Scientist: The target is a DUSAM domain-containing protein from Myxococcaceae.

Target sequence: MPDQRDWDAVSDLDRDLRNGTALEITEELRDLLRRTAVDVAIPAAEAERALQREADAATLTTEVARRIREGSRRLSRALTESTRRQEAGDMNGARQALRDAQAVEVVPLYVDIAQIQLESLDGD

Starting nanobody: QVQLQESGGGLVQAGGSLRLSCAASEHIRSARVDGWFRQAPGKEREFVAAIITIFGLTYYADSVKGRFTISRDNAKRTQYLQMSSLKPEDTAVYYCAASSSVKKFRLAEAYEYWGQGTQVTVSS

Computed backbone of the complex, before any changes:
């Protein structure tokens, strides 16, 4: 299961890379990237290949962070829009906002949260 | 060893309010859901409320919707259950719990960490 501390760490590393700080390749970093790549649906074999070279590990870090950030923003917007439609009495539209976000999402945690919220709307 | 500790239980008259707290002794790796369950004498433990820690999404049993509010203070590693408009049927031992999975969070079996319970008694 995704660990919030892991996701914070990868996002911090990506910010450091964008600010010109080189990655320090340690066993701890390799383990972090192995876990977080799987968290965001990057195949384990692809992650292992990326860990063989520092430049590829930096690219992997950036892609993991991108999936976390973009997925979070996408789901946050969908949740906000879903709530707005519920308050307006448009329950079908509220569900559709969540389905639209879920349909393009690759990160399993975000897919699962969207599904949980969809099921909650049905149980009301 | 992670420990969850409830506080705030007690005796209250019907229509009254109580606020339960649940503090974790340390950070729980991979925790994504905080929950509350309750068990009345002679009954099965039942779901009361949950909060998905990312996005702050909340879910409630039908019997408590509109009366109970779950919340979380990440800095204090503490979750809260605000109970209002209490009824005699709310009398139970209340347990806090934490899970690493967002799936099946309404089921007690999904939770890995549990408090020891705090008694709430609502007199008529």
């Amino acid at each position: 299961m995704p660990d919030q501390r892991d996701w914070d760490a990868v996002s911090d590393l990506d910010r450091d890379l964008r600010n010109g700080t080189a990655l320090e390749i340690t066993e701890e970093l390799r383990d972090l990237l192995r876990r977080t790549a799987v968290d965001v649906a990057i195949p384990a074999a692809e992650a292992e290949r990326a860990l063989q070279r520092e430049a590829d590990a930096a690219t992997l870090t950036t892609e993991v962070a991108r999936r976390i950030r973009e997925g979070s923003r996408r789901l946050s917007r969908a949740l906000t829009e879903s709530t707005r439609r519920q308050e307006a009495g448009d329950m079908n539209g509220a569900r559709q906002a969540l389905r639209d976000a879920q349909a393009v999402e690759v990160v399993p945690l975000y897919v699962d949260i969207a599904q949980i919220q969809l099921e909650s709307l049905d149980g009301d | 060893q992670v420990q969850l500790q409830e506080s705030g239980g007690g005796l209250v008259q019907a229509g009254g309010s109580l606020r339960l707290s649940c503090a974790a002794s340390e950070h729980i790796r991979s925790a994504r859901v905080d929950g509350w369950f309750r068990q009345a004498p002679g009954k099965e433990r039942e779901f009361v409320a949950a909060i998905i820690t990312i996005f702050g999404l909340t879910y409630y049993a039908d019997s408590v919707k509109g009366r109970f509010t779950i919340s979380r203070d990440n800095a204090k590693r503490t979750q809260y259950l605000q109970m209002s408009s209490l009824k005699p049927e709310d009398t139970a031992v209340y347990y806090c719990a934490a899970s690493s999975s967002v799936k099946k969070f309404r089921l007690a079996e999904a939770y890995e960490y549990w408090g020891q319970g705090t008694q709430v008694t609502v007199s008529s």

Every structure and binding effect discussed here is computed, not measured.

With residues numbered sequentially along each chain, what does S101A+E112Q do in the nanobody?

Colleague: It scores above the starting design and becomes the parent, the design that further substitutions build on. In CDR3, S101 only grazes target M1, whereas A101 settles against it, plausibly because a methyl group suits methionine. Binder position 112 has no steady contact either way, but the substitutions come together, so neither earns sole credit.

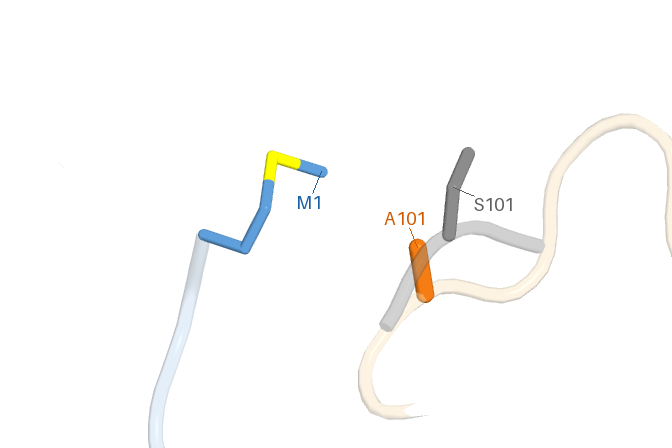
S101A beside target M1, with the old side chain gray, the new one orange and the target blue. Only one of the repeated predictions is pictured each time, with dashes for its possible hydrogen bonds; the discussion ignores those that don't recur across predictions.

Scientist: How does S100L fare next door?

Colleague: It is predicted to be harmless but no improvement, so the parent stays. Serine brushes target M1 and P2, while leucine brushes only M1, and binder I52 loses contact with target I113. The extra hydrophobic bulk seems to find nothing to fill.

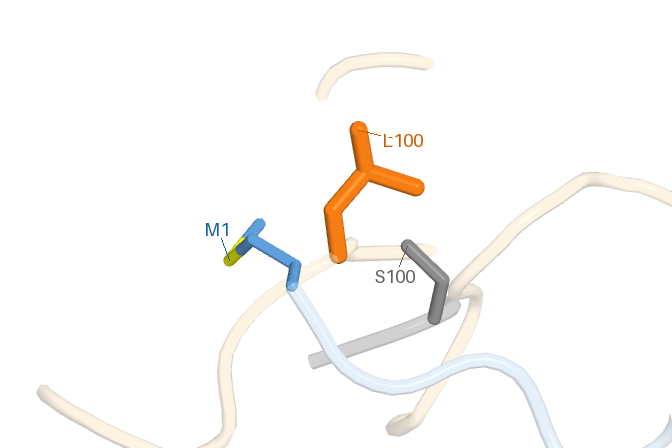
S100L with target M1.

Scientist: What about I54V+F55V in CDR2?

Colleague: That ranks worse than the parent and is dropped. Binder position 54 makes only glancing contacts with either side chain. F55, however, lies against target L75, S76, L79, Y110 and I113, and valine retains just L75 and L79. Although binder R29 gains a salt bridge to target D3 and binder L57 reaches target Q117, valine is probably too small to span this helical surface.

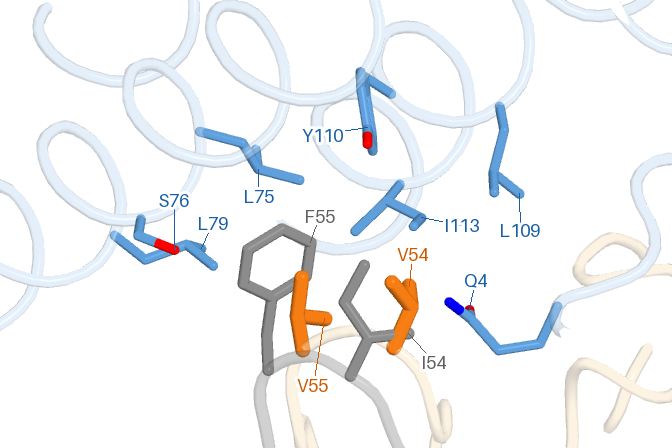
I54V+F55V with target Q4, L75, S76, L79, L109, Y110 and I113.

Scientist: And S30A+L57P?

Colleague: It is predicted to be very damaging, so the parent stands. In CDR1, position 30 trades target Q4 for M1 and a backbone hydrogen bond to D3, and binder H27 gains contacts too. But proline gives up L57's hold on target L79, binder R32 loses target Q4, and binder I52 loses target I116. Proline may distort CDR2, though this round cannot separate the substitutions.

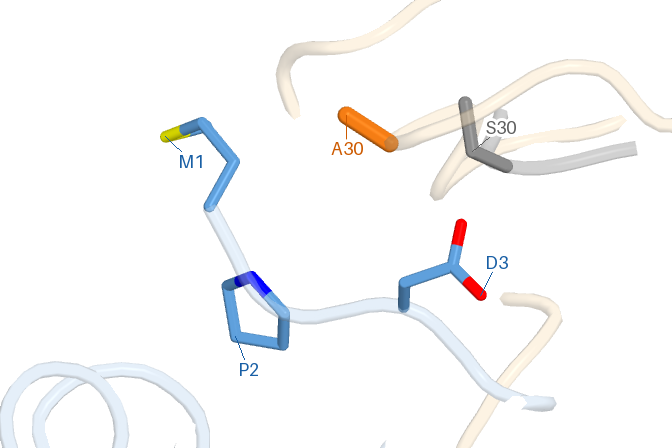
S30A with target M1, P2 and D3, the old binder overlaid on the new pose.

Scientist: What happens with R32L in CDR1?

Colleague: It is computed to be favorable and joins the parent. Arginine hydrogen-bonds to target Q4 and rests against Q4 and L109; leucine keeps only L109. A compact nonpolar side chain may suit that leucine better than a long charged one, although the contacts alone don't explain the gain.

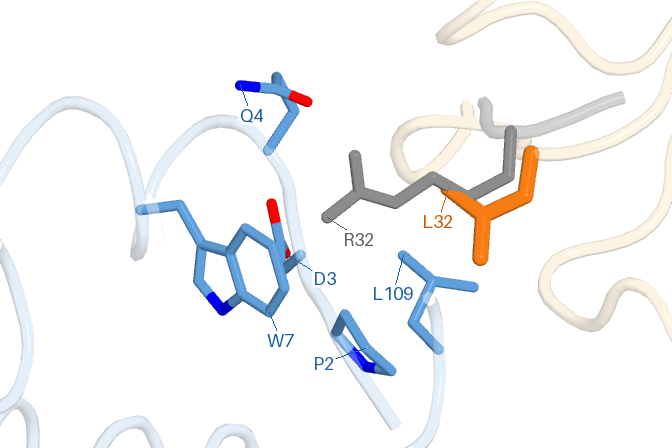
R32L with target P2, D3, Q4, W7 and L109.

Scientist: How does S30N+K103H compare?

Colleague: It scores far below the parent and is discarded. Beforehand, S30 skims target D3 and Q4, and K103 in CDR3 lies against target D112. The variant cannot be placed reliably on the target, so its contacts are unknown. Losing a positive charge near an aspartate might matter, but either substitution could be responsible.

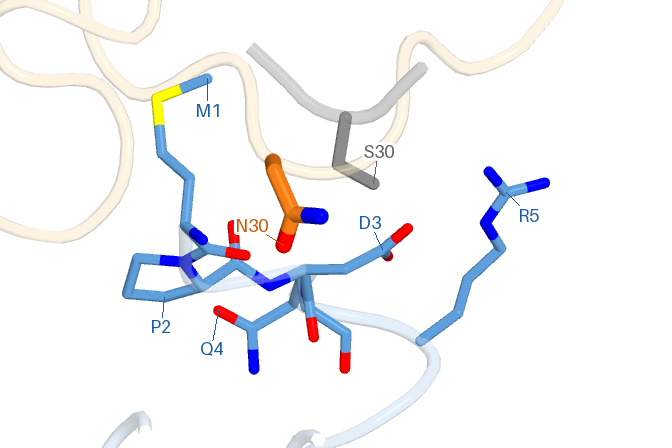
S30N with target M1, P2, D3, Q4 and R5, the variant overlaid on the parent's pose.

Scientist: What does I54L do?

Colleague: It ranks about level with the parent, which keeps I54. Leucine turns a marginal contact with target L109 into a fuller one, but that snugger fit brings no predicted advantage.

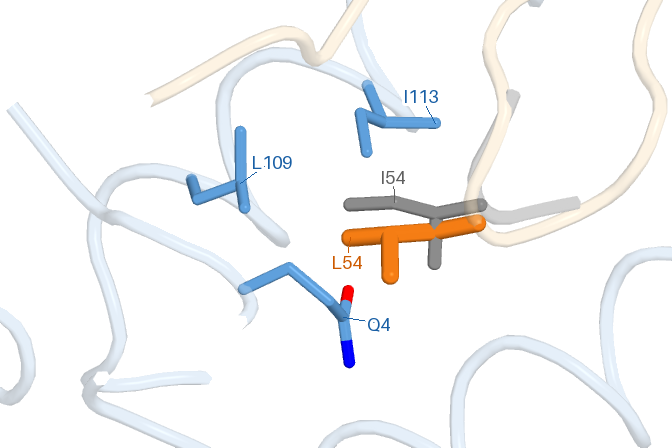
I54L with target Q4, L109 and I113.

Scientist: And F55L+L57Y, in the same loop?

Colleague: The pair is computed to be strongly unfavorable and is not kept. L55 holds target Y110 and I113 but lets go of S72, L75, S76 and L79. Y57 keeps target L79 and adds I113. Elsewhere, binder I52, Y59 and V102 lose target I116, S120 and L109, respectively. Moving the aromatic ring along the loop appears to unsettle the wider interface.

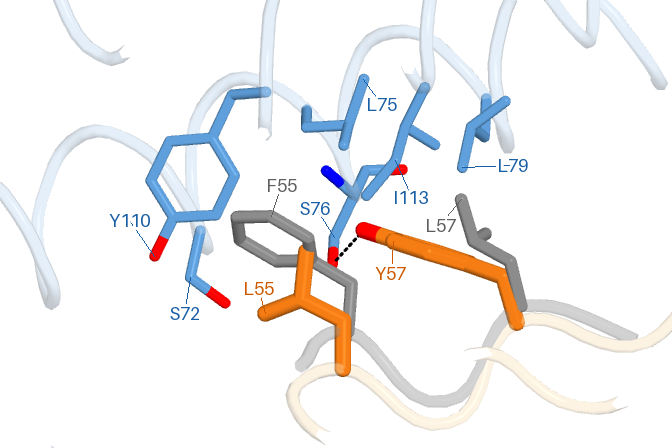
F55L+L57Y with target S72, L75, S76, L79, Y110 and I113, the old binder overlaid on the new pose.

Scientist: What comes of Y59E?

Colleague: It ranks far worse, so Y59 stays. This CDR2 tyrosine lies against target I116 and S120 and hydrogen-bonds to Q117. Glutamate loses the bond and hardly reaches I116 or S120. Since it is the only substitution, the result suggests that this stretch of helix prefers a broad ring with a polar tip to a shorter, charged side chain.

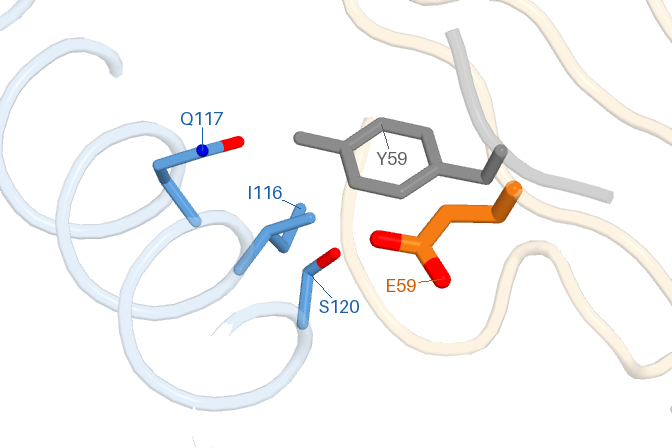
Y59E with target I116, Q117 and S120.

Scientist: How about R29N+I54W?

Colleague: That is predicted to be harmful, and the parent is unchanged. In CDR1, N29 still touches target D3 and hydrogen-bonds to R5, but arginine's salt bridge to D3 is gone. W54 spreads over target D3, Q4, W7 and L109, far beyond isoleucine's reach, while binder F55 loses target S76. The lost charge pairing, the added bulk or both may outweigh the new contacts.

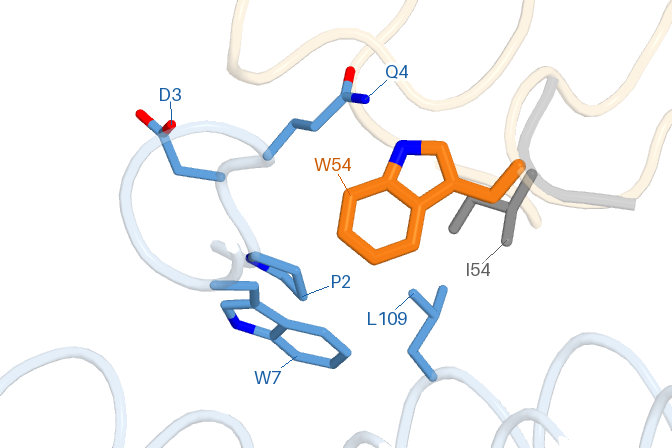
I54W with target P2, D3, Q4, W7 and L109.

Scientist: What does I28L+S30G do in CDR1?

Colleague: It is predicted to be advantageous, and both substitutions enter the parent. L28 just brushes target D3, where I28 had no steady contact. G30 replaces serine's faint contacts with a backbone hydrogen bond to D3. Binder H27 now hydrogen-bonds to target D3 and leans on R5, and binder R29 adds a salt bridge to target D6. Glycine may let the loop fit closer to the target's acidic N-terminus, though L28 could contribute.

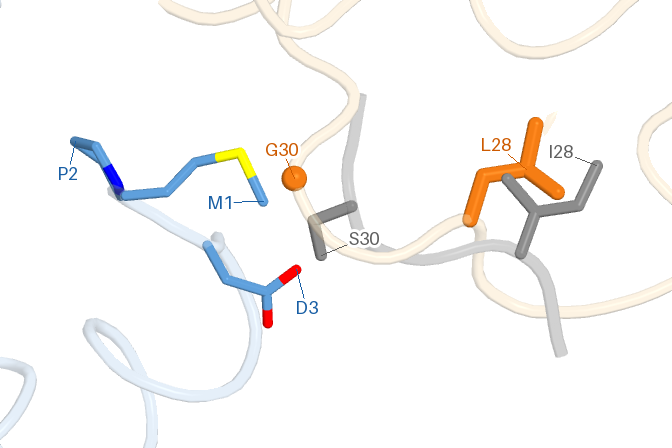
I28L+S30G with target M1, P2 and D3, the old binder overlaid on the new pose.

Scientist: Where does R29K+F55Y land?

Colleague: It scores far below the parent and is set aside. Lysine keeps the charge yet loses the salt bridges to target D3 and D6, while remaining near the target's positive R35. Y55 gains a hydrogen bond to target S72 but loses S76 and Y110. Both changes look conservative, yet arginine's forked tip, phenylalanine's bare ring or both may be hard to replace.

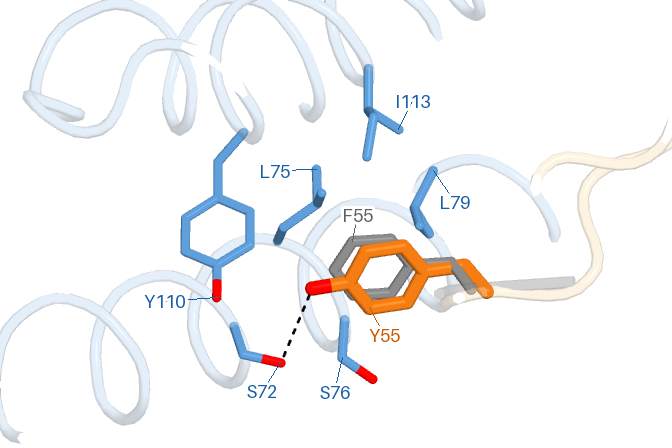
F55Y with target S72, L75, S76, L79, Y110 and I113.

Scientist: And H27Q+G30V?

Colleague: It ranks worse, leaving the parent in place. Q27 loses histidine's hydrogen bond to target D3 and only grazes R5. V30 rests against target D3 and R5 but lacks glycine's backbone bond, and binder R29 loses its salt bridges to target D3 and D6. Nonpolar contact seems a poor exchange for that polar network.

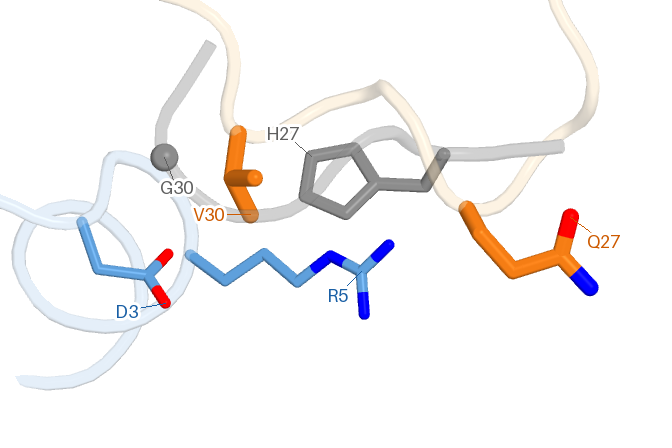
H27Q+G30V with target D3 and R5, the old binder overlaid on the new pose.

Scientist: What about F55Y+V102H?

Colleague: It is predicted to be very harmful and is not adopted. Y55 again bonds to target S72 while losing S76 and Y110. In CDR3, H102 keeps target L109 and hydrogen-bonds to D112 but gives up valine's contact with I116. Binder K103 also loses target I116, and binder I52 loses target I113. The new hydrogen bonds apparently fail to repay the lost packing. F55Y is a suspect in both its rounds, but never appears alone.

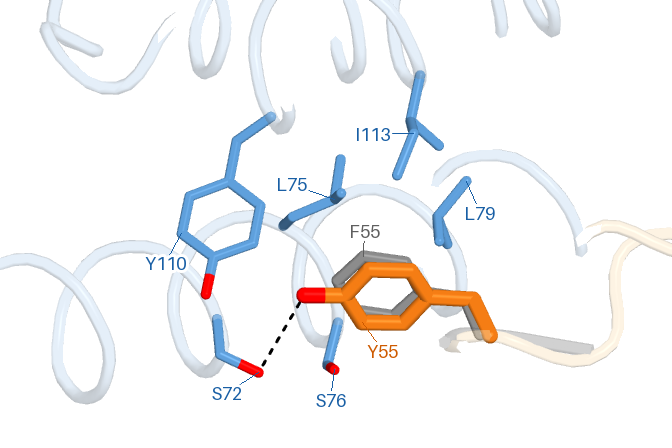
F55Y among target S72, L75, S76, L79, Y110 and I113.

Scientist: How does K103Y fare?

Colleague: It ranks far worse, so K103 remains. Lysine lies along target D112 and I116, whereas the tyrosine variant has no trustworthy placement to inspect. As with the round containing K103H, a ring may be a poor substitute for a flexible chain that can offer carbon to isoleucine and positive charge near aspartate.

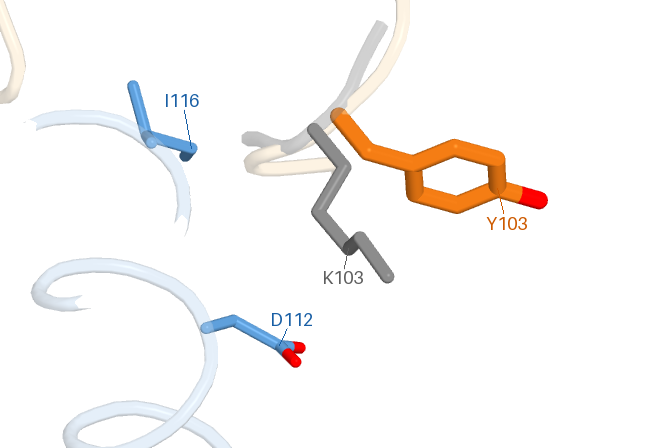
K103Y with target D112 and I116, the variant overlaid on the parent's pose.

Scientist: Which design is best overall?

Colleague: The one carrying I28L+S30G+R32L+S101A+E112Q. It scores far above the start, and its interface is predicted with confidence.

Final sequence: QVQLQESGGGLVQAGGSLRLSCAASEHLRGALVDGWFRQAPGKEREFVAAIITIFGLTYYADSVKGRFTISRDNAKRTQYLQMSSLKPEDTAVYYCAASSAVKKFRLAEAYQYWGQGTQVTVSS

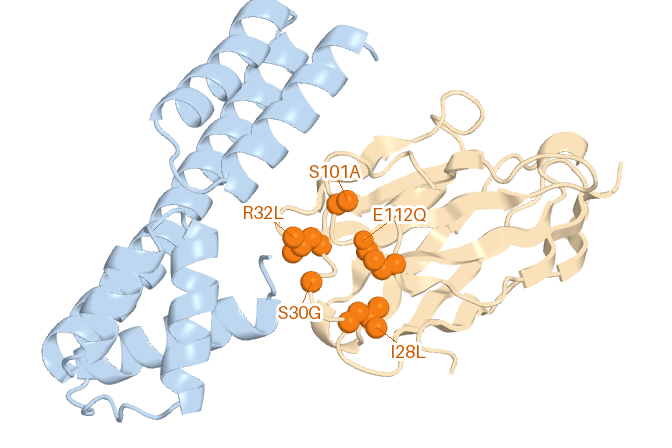
The whole final complex, with the target pale blue, the binder pale orange and side chains that differ from the start as orange spheres.

Scientist: So what does this target want from a binder?

Colleague: The predictions favor a largely hydrophobic face against its helices. Binder F55 spans the patch around target L75, L79, Y110 and I113, with binder L57 beside it. Binder I52, V102 and F105 gather around target I116, joined by a tyrosine at 59 that bonds to target Q117 and a lysine at 103 beside target D112. Moderate aliphatic side chains at binder 32 and 54 suit target L109.

At the target's N-terminus, the predictions favor polar pairing: binder H27, R29 and the backbone of G30 all engage target D3, and the arginine also reaches target D6.

They argue most directly against glutamate at 59 and tyrosine at 103. Paired substitutions also caution against replacing F55, L57 or R29, putting histidine at 102, or enlarging position 30. An extra contact or hydrogen bond is not expected to help when it costs the existing packing or salt bridges.